# Substitutions in a nanobody against a Vibrio DUF3024 protein

The starting design is a nanobody of 121 residues, set against a DUF3024 domain-containing protein from Vibrio. Every structure and outcome here is a computer prediction, with no experimental check.

Target sequence: MAFSEFECARYLKMMEQCVEAIRPPQAIRAQIDFVAEIDNQSLMLYELSSSFSRDGSTQRYPVAKITYVKTKKHWVLYGMRASGKWMKHSTHTLLELAIGTLQADPDSNFFG

Starting nanobody: QVQLQESGGGLVQAGGSLRLSCAASGRPFNFRLMGWYRQAPGKERELVATIRGRGRTGYADSVRGRFTIARDNAKNTVYLQMNSLNPEDTAVYYCNAFELDFALVEHYLYWGQGTQVTVSS

A model of the two together, with the target as the first chain:
Amino acid sequence: MAFSEFECARYLKMMEQCVEAIRPPQAIRAQIDFVAEIDNQSLMLYELSSSFSRDGSTQRYPVAKITYVKTKKHWVLYGMRASGKWMKHSTHTLLELAIGTLQADPDSNFFG
Amino acid sequence: QVQLQESGGGLVQAGGSLRLSCAASGRPFNFRLMGWYRQAPGKERELVATIRGRGRTGYADSVRGRFTIARDNAKNTVYLQMNSLNPEDTAVYYCNAFELDFALVEHYLYWGQGTQVTVSS
Repeated sequence: MAFSEFECARYLKMMEQCVEAIRPPQAIRAQIDFVAEIDNQSLMLYELSSSFSRDGSTQRYPVAKITYVKTKKHWVLYGMRASGKWMKHSTHTLLELAIGTLQADPDSNFFG
Repeated sequence: QVQLQESGGGLVQAGGSLRLSCAASGRPFNFRLMGWYRQAPGKERELVATIRGRGRTGYADSVRGRFTIARDNAKNTVYLQMNSLNPEDTAVYYCNAFELDFALVEHYLYWGQGTQVTVSS
């Protein structure tokens, strides 16, 4: 079952606070920026780049997702591999812990 | 403290090549983003090329196909190979690096002092 409208608003707000903590200074945001979205039962994090597409469009690259597994009542944090496949990083009982782990990037699995 | 130092600039004839280097001194960093900007006389600084920590690159249309950015993580150094240079490439070239230090919850954006590239016709 997808998140309720209330849950979507709450979870997106939490993820947007993470985005603000990791955003680069304004001077280089054309080069790299970030956005969060909700997709079904997942919170999605994308890296944006607007500076170098041939048509001037913003390129979106998935970085991470945090998925709620209802049957197990926990959150799973995934990172995007260079292969284009999602790789499970960790599981957490609280969304805040998953977001904190993503923001901390403890082994450079998400951002670098 | 961390400092970025560019080198490799100079005077070259049109059609020639130069290789710029930008070395970070101080301590090793996990730079999220490094890049090159340039500023010609009387113009605003413009972005030329970028490279992320995982190696994804980007180039301005005016240099695509002629310039190549590369990164040596072991040396904390970024390079800009510039081929088929033309007089419009004449500028001071600046490197930059962006780092987020999660232990200190700090954003660090560093700029070099610049290196002059002059392309004569």

Numbering runs sequentially along each chain, without an antibody numbering scheme.

The nanobody's CDR3 loop lies along a largely nonpolar stretch of the target, with F98 and L109 against the target's P25 and I28, and L100 against its I22. In CDR1, R32 rests on the target's F34 and F111. The arginines R52 and R56 of CDR2 form salt bridges with the target's E47, while framework residues Y37 and L47 meet its Q31.

Each candidate is compared with the baseline, the best design so far. Substitutions are always in the nanobody.

## L33R and R54I

Q: L33 lies against the target's Q31 and I32, and R54 hydrogen-bonds to its backbone at M80 and N109. Would L33R with R54I likely compromise the nanobody's hold?

A: Unlikely; the predicted hold stays about the same, and the baseline stands. R33 only grazes the target, while I54 settles against the target's M80. The pose shifts, losing framework contacts with the target's Q31 and gaining others that may compensate.

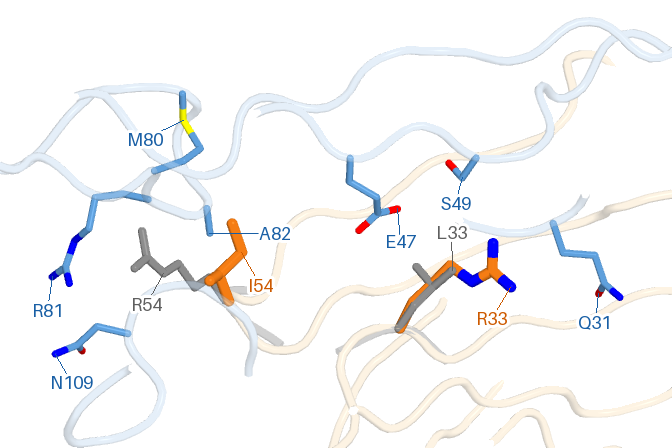
L33R and R54I near the target's Q31, E47 and M80, with the old binder laid onto the new pose, old side chains gray, new ones orange and target residues blue. The close-ups each come from a single predicted structure, whose polar contacts are dashed; some don't hold up in repeat predictions, and the text doesn't count them.

## R52E and G58N

Q: R52 pairs with the target's E47 and hydrogen-bonds to its Q31 backbone, while G58 brushes its F52. Is binding worse or better with R52E and G58N?

A: Worse, by prediction, and no reliable pose emerges. Placing a negative charge beside the target's E47 plausibly turns attraction into repulsion, though G58N may contribute.

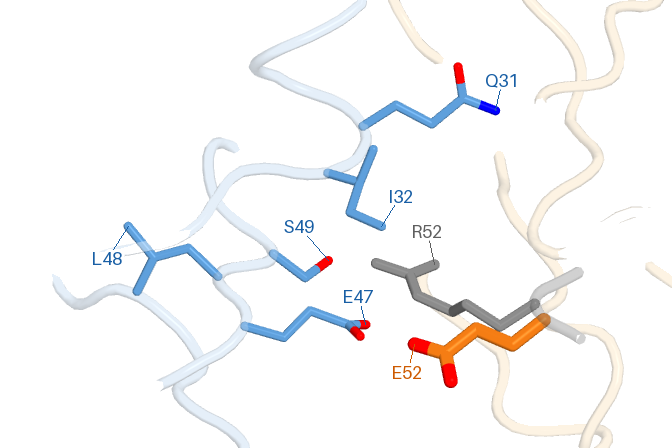
R52E with the target's Q31, E47 and S49.

## V105F and H107T

Q: V105 has no steady partner, and H107 touches the target's R23 and hydrogen-bonds to its A21 backbone. Do V105F and H107T help or hurt?

A: They help predicted binding, and this candidate becomes the baseline. F105 reaches the target's A21 and Q103, and T107 rests on its I22. Nearby, the nanobody's L100 gains the target's F34 and F111. CDR3 may fit the nonpolar surface better, but neither substitution can take sole credit.

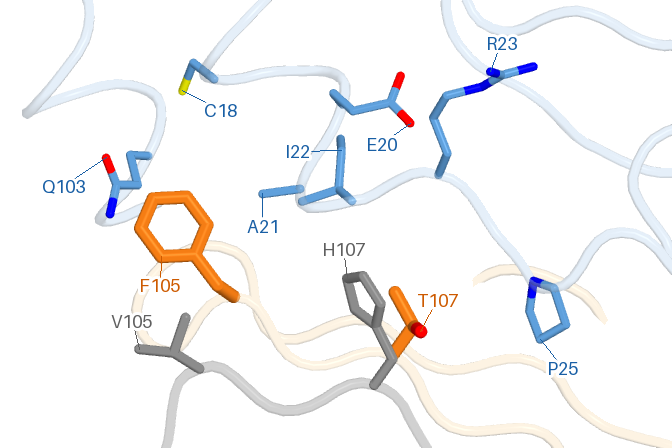
V105F and H107T with the target's A21, I22 and Q103.

## L100V and L109Q

Q: L100 sits against the target's F34 and F111, and L109 against its P25 and I28. True or false: with L100V and L109Q, the nanobody binds less tightly than the baseline.

A: True; predicted binding is far weaker, and the pose becomes uncertain. Valine is shorter and glutamine is polar, so either could undo nonpolar packing.

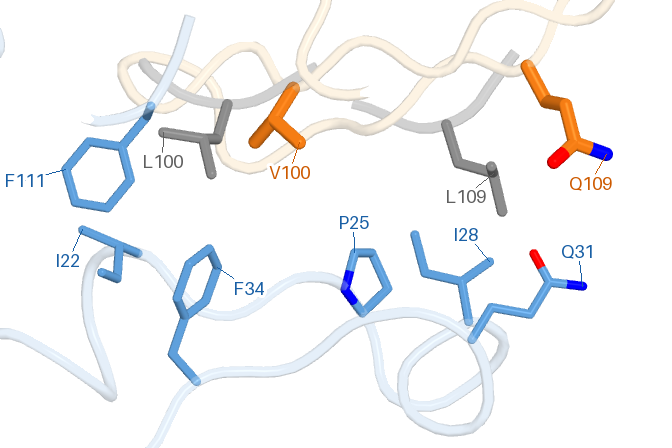
L100V and L109Q with the target's P25, I28, F34 and F111.

## F98I

Q: F98 nestles among the target's P24, P25, I28 and I32. Would F98I likely compromise the hold?

A: Yes, the predicted hold weakens, with no dependable pose. Isoleucine is also hydrophobic, so the site probably needs the size or flat face of the ring, which suits packing against proline.

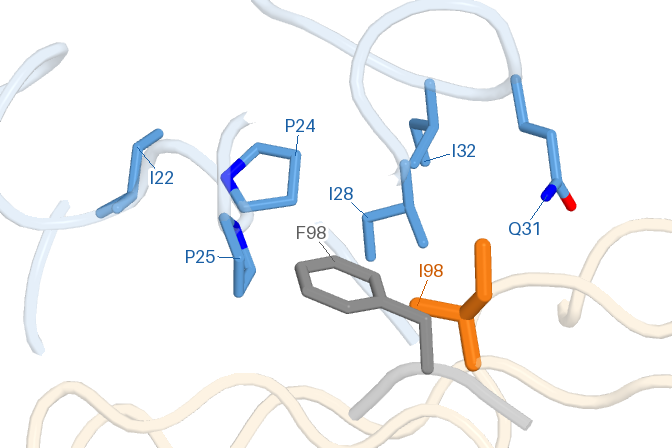
F98I with the target's P24, P25, I28 and I32.

## R54N

Q: In the baseline, R54 hydrogen-bonds to the target's M80 backbone. Is binding worse or better with R54N?

A: Worse, as modelled, and the nanobody cannot be placed with confidence. The contacts leave the cause unclear, since the earlier candidate carrying R54I also gives up the arginine yet holds level.

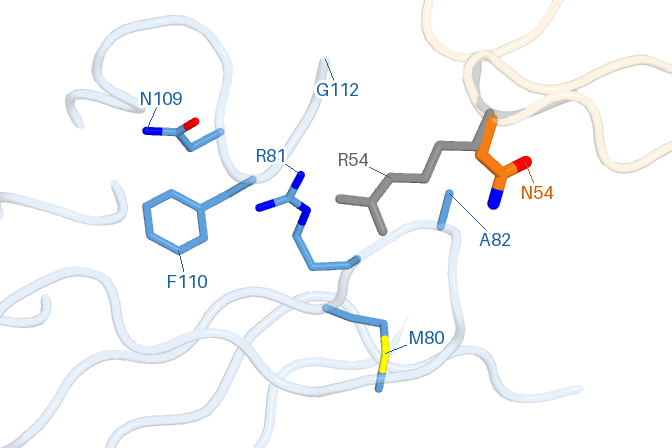
R54N near the target's M80, N109 and G112, with the variant laid onto the earlier design's pose.

## Y59V and F98A

Q: Y59 skims the target's F52, and F98 covers its P24, P25, I28 and I32. Do Y59V and F98A help or hurt?

A: They hurt predicted binding and leave the pose unresolved. Alanine removes the ring altogether, making F98A the likelier cause given the F98I result, although Y59V is not tested alone.

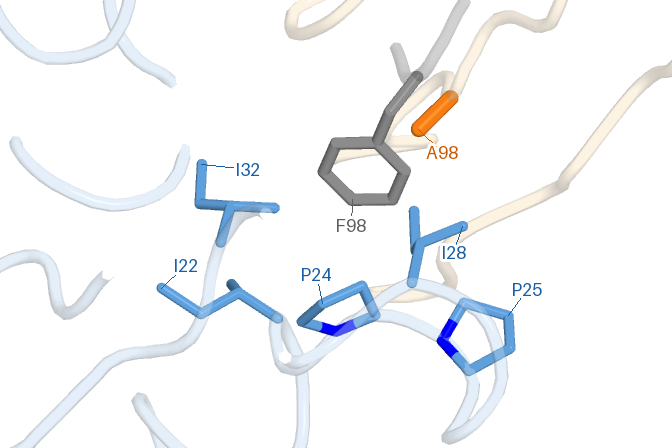
F98A with the target's P24, P25, I28 and I32.

## R54S

Q: R54 still donates its hydrogen bond to the target's M80 backbone. True or false: the R54S candidate binds less tightly than the baseline.

A: False; predicted binding is roughly equal, and the baseline stays. S54 makes no lasting contact, while the nanobody's N96 gains a hydrogen bond to the target's Q31. The bond to M80 seems dispensable, leaving the asparagine result unexplained.

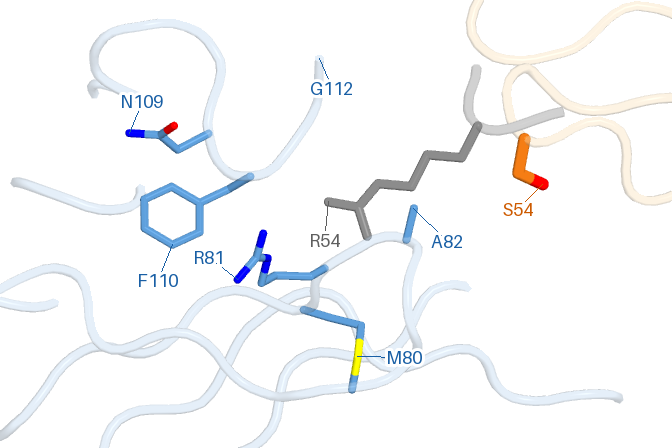
R54S near the target's M80, N109 and G112.

## R32Y and Y59R

Q: R32 touches the target's I32 and F111, hydrogen-bonds to the latter's backbone and forms a salt bridge with its E47. Y59 lightly touches the target's F52. Would R32Y with Y59R likely compromise the hold?

A: Unlikely; the hold is predicted to tighten, and both substitutions enter the baseline. Y32 fits against the target's I32, F34 and F111 and hydrogen-bonds to its E47. A ring tipped with a hydroxyl appears to suit this nonpolar site with an acid at its edge. R59 has no steady partner, but an indirect contribution remains possible.

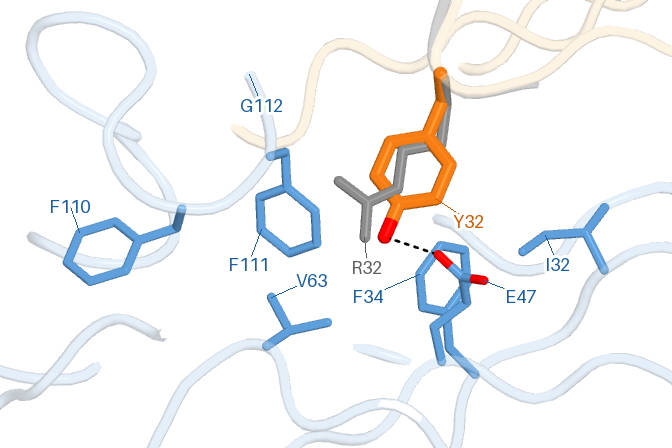
R32Y with the target's I32, F34, E47 and F111.

## R52P and A103N

Q: R52 pairs with the target's E47 and hydrogen-bonds to its S49, while A103 makes a backbone-to-backbone hydrogen bond with its Q103. Is binding worse or better with R52P and A103N?

A: Worse, according to the prediction. Neither new residue keeps a steady contact, and the nanobody's F105 loses the target's A21. The lost polar contacts could explain this, as could proline's constraint on the CDR2 backbone.

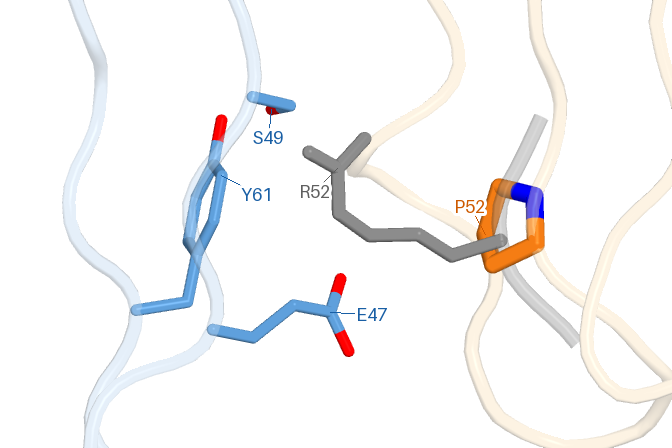
R52P with the target's E47, S49 and Y61.

## F98H and A103F

Q: F98 now contacts the target's P24 and I32, and A103 keeps its backbone bond to the target's Q103. Do F98H and A103F help or hurt?

A: They hurt predicted binding badly, and no trustworthy pose remains. Histidine's smaller, more polar ring probably suits this greasy patch poorly, and the bulk of F103 may add to the damage.

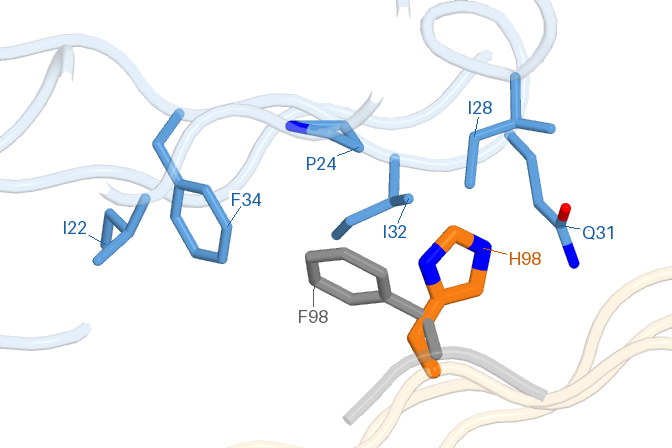
F98H near the target's P24, I28 and I32, with the variant laid onto the earlier design's pose.

## Y32F

Q: Y32 lies against the target's I32, F34 and F111 and hydrogen-bonds to its E47. True or false: the Y32F candidate binds less tightly than the baseline.

A: True, it is predicted to bind less tightly. F32 keeps those nonpolar neighbours and touches the target's G112, but loses E47. Only the hydroxyl is removed, which suggests that its hydrogen bond matters.

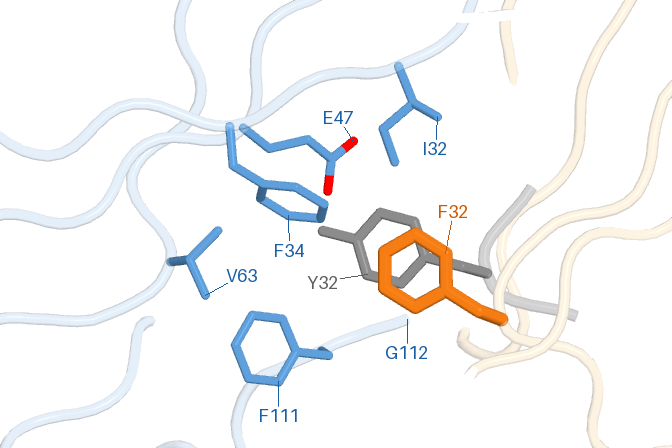
Y32F with the target's I32, F34, E47 and F111.

## L100I

Q: L100 leans on the target's F34 and F111. Would L100I likely compromise the hold?

A: Unlikely; the computed hold tightens, and L100I joins the baseline. I100 keeps the target's F34 and trades F111 for I22, while the nanobody's Y37 gains the target's I28. Isoleucine matches leucine in size but branches nearer the backbone, so shape probably makes the difference. Valine shares that branching but may be too short, though it appears only alongside L109Q.

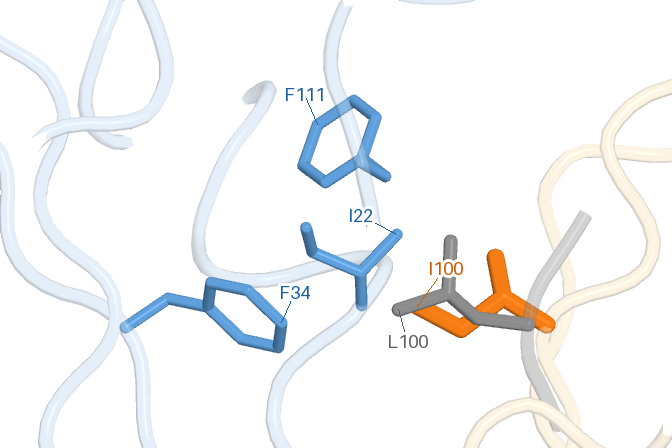
L100I with the target's I22, F34 and F111.

## F105G and E106R

Q: F105 spreads over the target's C18, A21, I22 and Q103, while E106 has no regular contact. Is binding worse or better with F105G and E106R?

A: Worse, in the model. G105 just brushes the target's A21, R106 finds no partner, and the pose shifts. The missing ring, the reversed charge or their combination could be responsible.

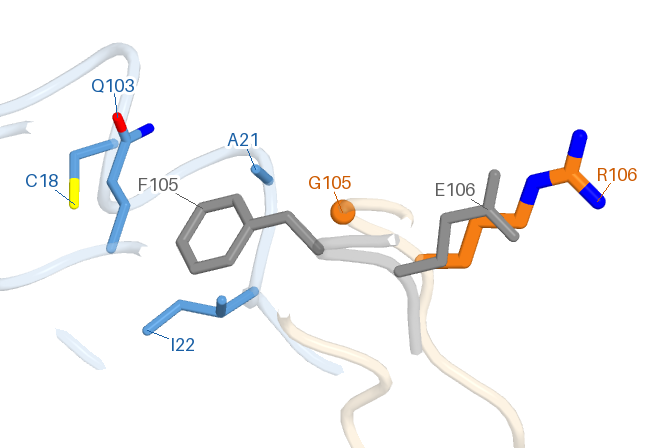
F105G and E106R with the target's C18, A21, I22 and Q103.

## R52Y and F102G

Q: R52 forms a salt bridge with the target's E47, and F102 rests on its D105 and F111. Do R52Y and F102G help or hurt?

A: Neither; predicted binding is about level, so the baseline is kept. Y52 lies against the target's E47 and hydrogen-bonds to its Q31 backbone, while G102 makes only glancing contact. In a shifted pose, the nanobody's R56 pairs with E47, perhaps covering for the lost arginine.

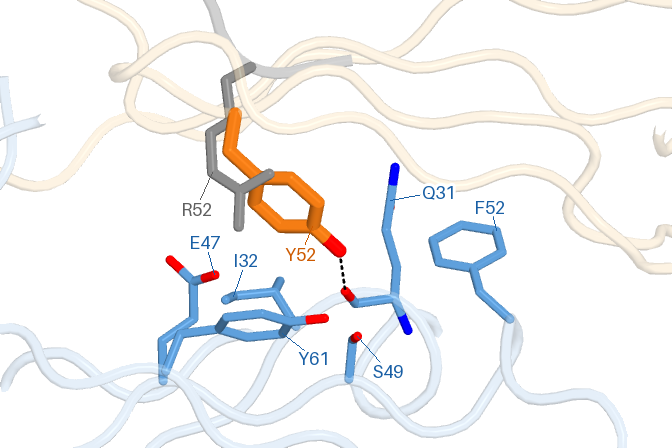
R52Y with the target's Q31, E47 and S49.

## F105G

Q: F105 covers the target's C18, A21, I22 and Q103. True or false: with F105G alone, the nanobody binds less tightly than the baseline.

A: False; predicted binding is roughly equal, and the baseline keeps F105. G105 hardly reaches the target's A21, but the nanobody's F102 picks up its I22, possibly compensating. The earlier decline therefore seems to require E106R, on its own or in combination, for reasons the contacts do not reveal.

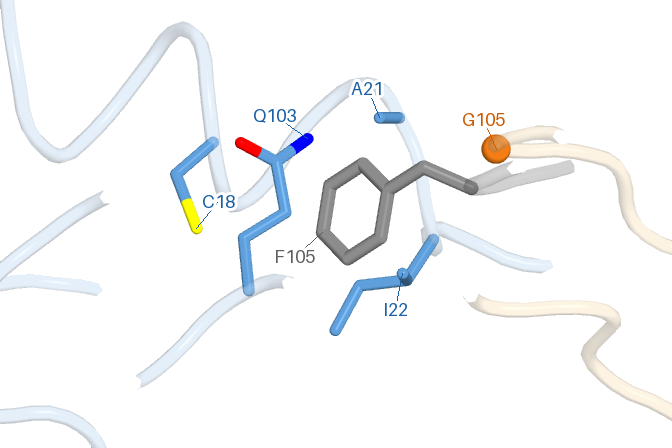
F105G with the target's C18, A21, I22 and Q103.

## Y32F and N96R

Q: Y32 hydrogen-bonds to the target's E47 and its G112 backbone, and N96 to its Q31. Would Y32F with N96R likely compromise the hold?

A: Yes, severely, by prediction, and no convincing pose is found. Y32F alone causes a smaller decline on an earlier baseline, so N96R probably adds harm, perhaps by crowding the target's Q31 with a long, charged side chain.

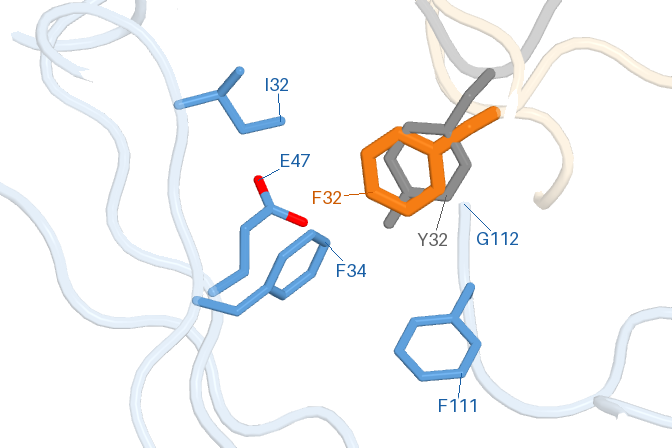
Y32F with the target's F34, E47, F111 and G112.

## L33W and F102W

Q: L33 contacts the target's Q31 and I32, and F102 its D105 and F111. Is binding worse or better with L33W and F102W?

A: Far worse, as computed. W33 meets the target's I28 and I32, and W102 adds its I22 and Q103. However, the pose shifts, and the nanobody's Y37 and T50 lose their packing against the target's Q31. One or both bulky rings may pry this region apart, although the L33R candidate loses similar contacts without a decline.

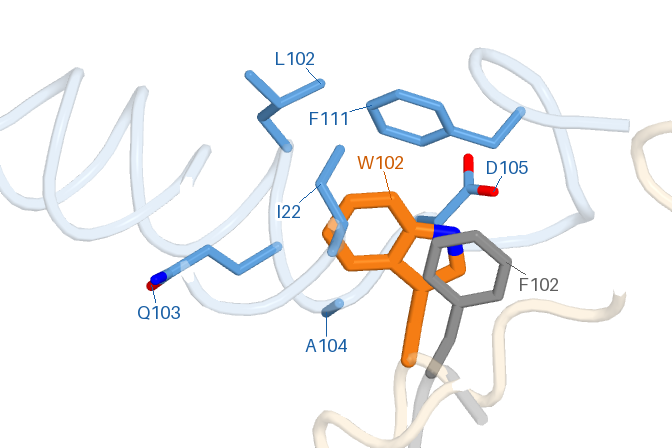
F102W with the target's I22, Q103, D105 and F111.

## F31L

Q: The nanobody's F31, in CDR1, makes no sustained contact with the target. Does F31L help or hurt?

A: Neither; predicted binding is about the same, and F31 stays. L31 is likewise out of contact, which probably explains the tolerance despite small rearrangements elsewhere.

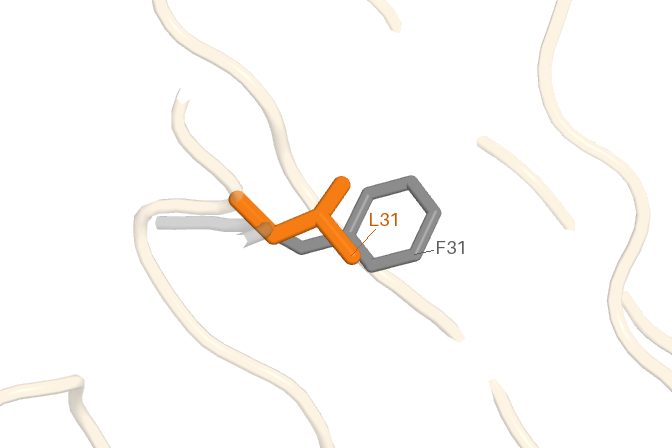
F31L, with no target residue close enough to be drawn.

## The best design

The best design is the L100I candidate, which carries R32Y, Y59R, L100I, V105F and H107T. It is predicted to bind far better than the starting nanobody, with moderate confidence in the modelled interface.

Final nanobody: QVQLQESGGGLVQAGGSLRLSCAASGRPFNFYLMGWYRQAPGKERELVATIRGRGRTGRADSVRGRFTIARDNAKNTVYLQMNSLNPEDTAVYYCNAFEIDFALFETYLYWGQGTQVTVSS

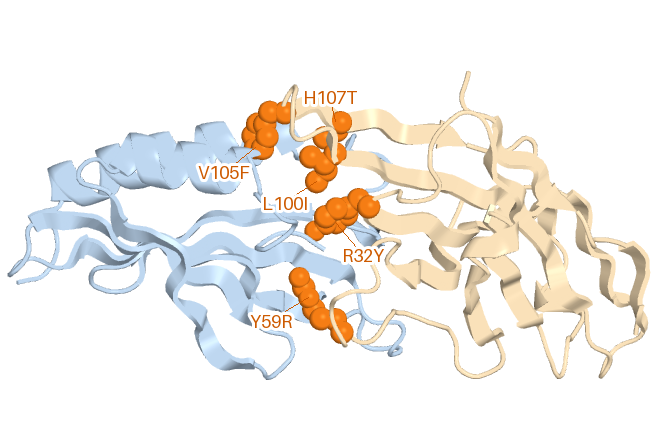
The whole final complex, with the target pale blue, the nanobody pale orange and the side chains that differ from the start as orange spheres.

## What this target wants from a binder

The predictions favor well-fitted hydrophobic side chains in CDR3. Phenylalanine at 98 suits the target's P24 and I32, and every candidate replacing it fares worse. Isoleucine at 100 fits between the target's I22 and F34. Leucine at 109 covers the target's P25 and I28, though its importance is not tested alone.

They also favor polar partners beside that packing. Tyrosine at 32 offers a ring to the target's F34 and F111 and a hydroxyl to its E47. Arginine at 52 pairs with the same glutamate, although a candidate with tyrosine there holds level. The nanobody's Y37 and N96 hydrogen-bond to the target's Q31.

Positions 31, 54, 102 and 105 appear more forgiving, within limits: asparagine at 54 weakens predicted binding. The predictions argue against removing the hydroxyl at 32 or putting smaller or more polar residues at 98. On the less direct evidence of paired substitutions, they also disfavor glutamate or proline at 52, arginine at 96 or 106, and tryptophans at 33 and 102 together.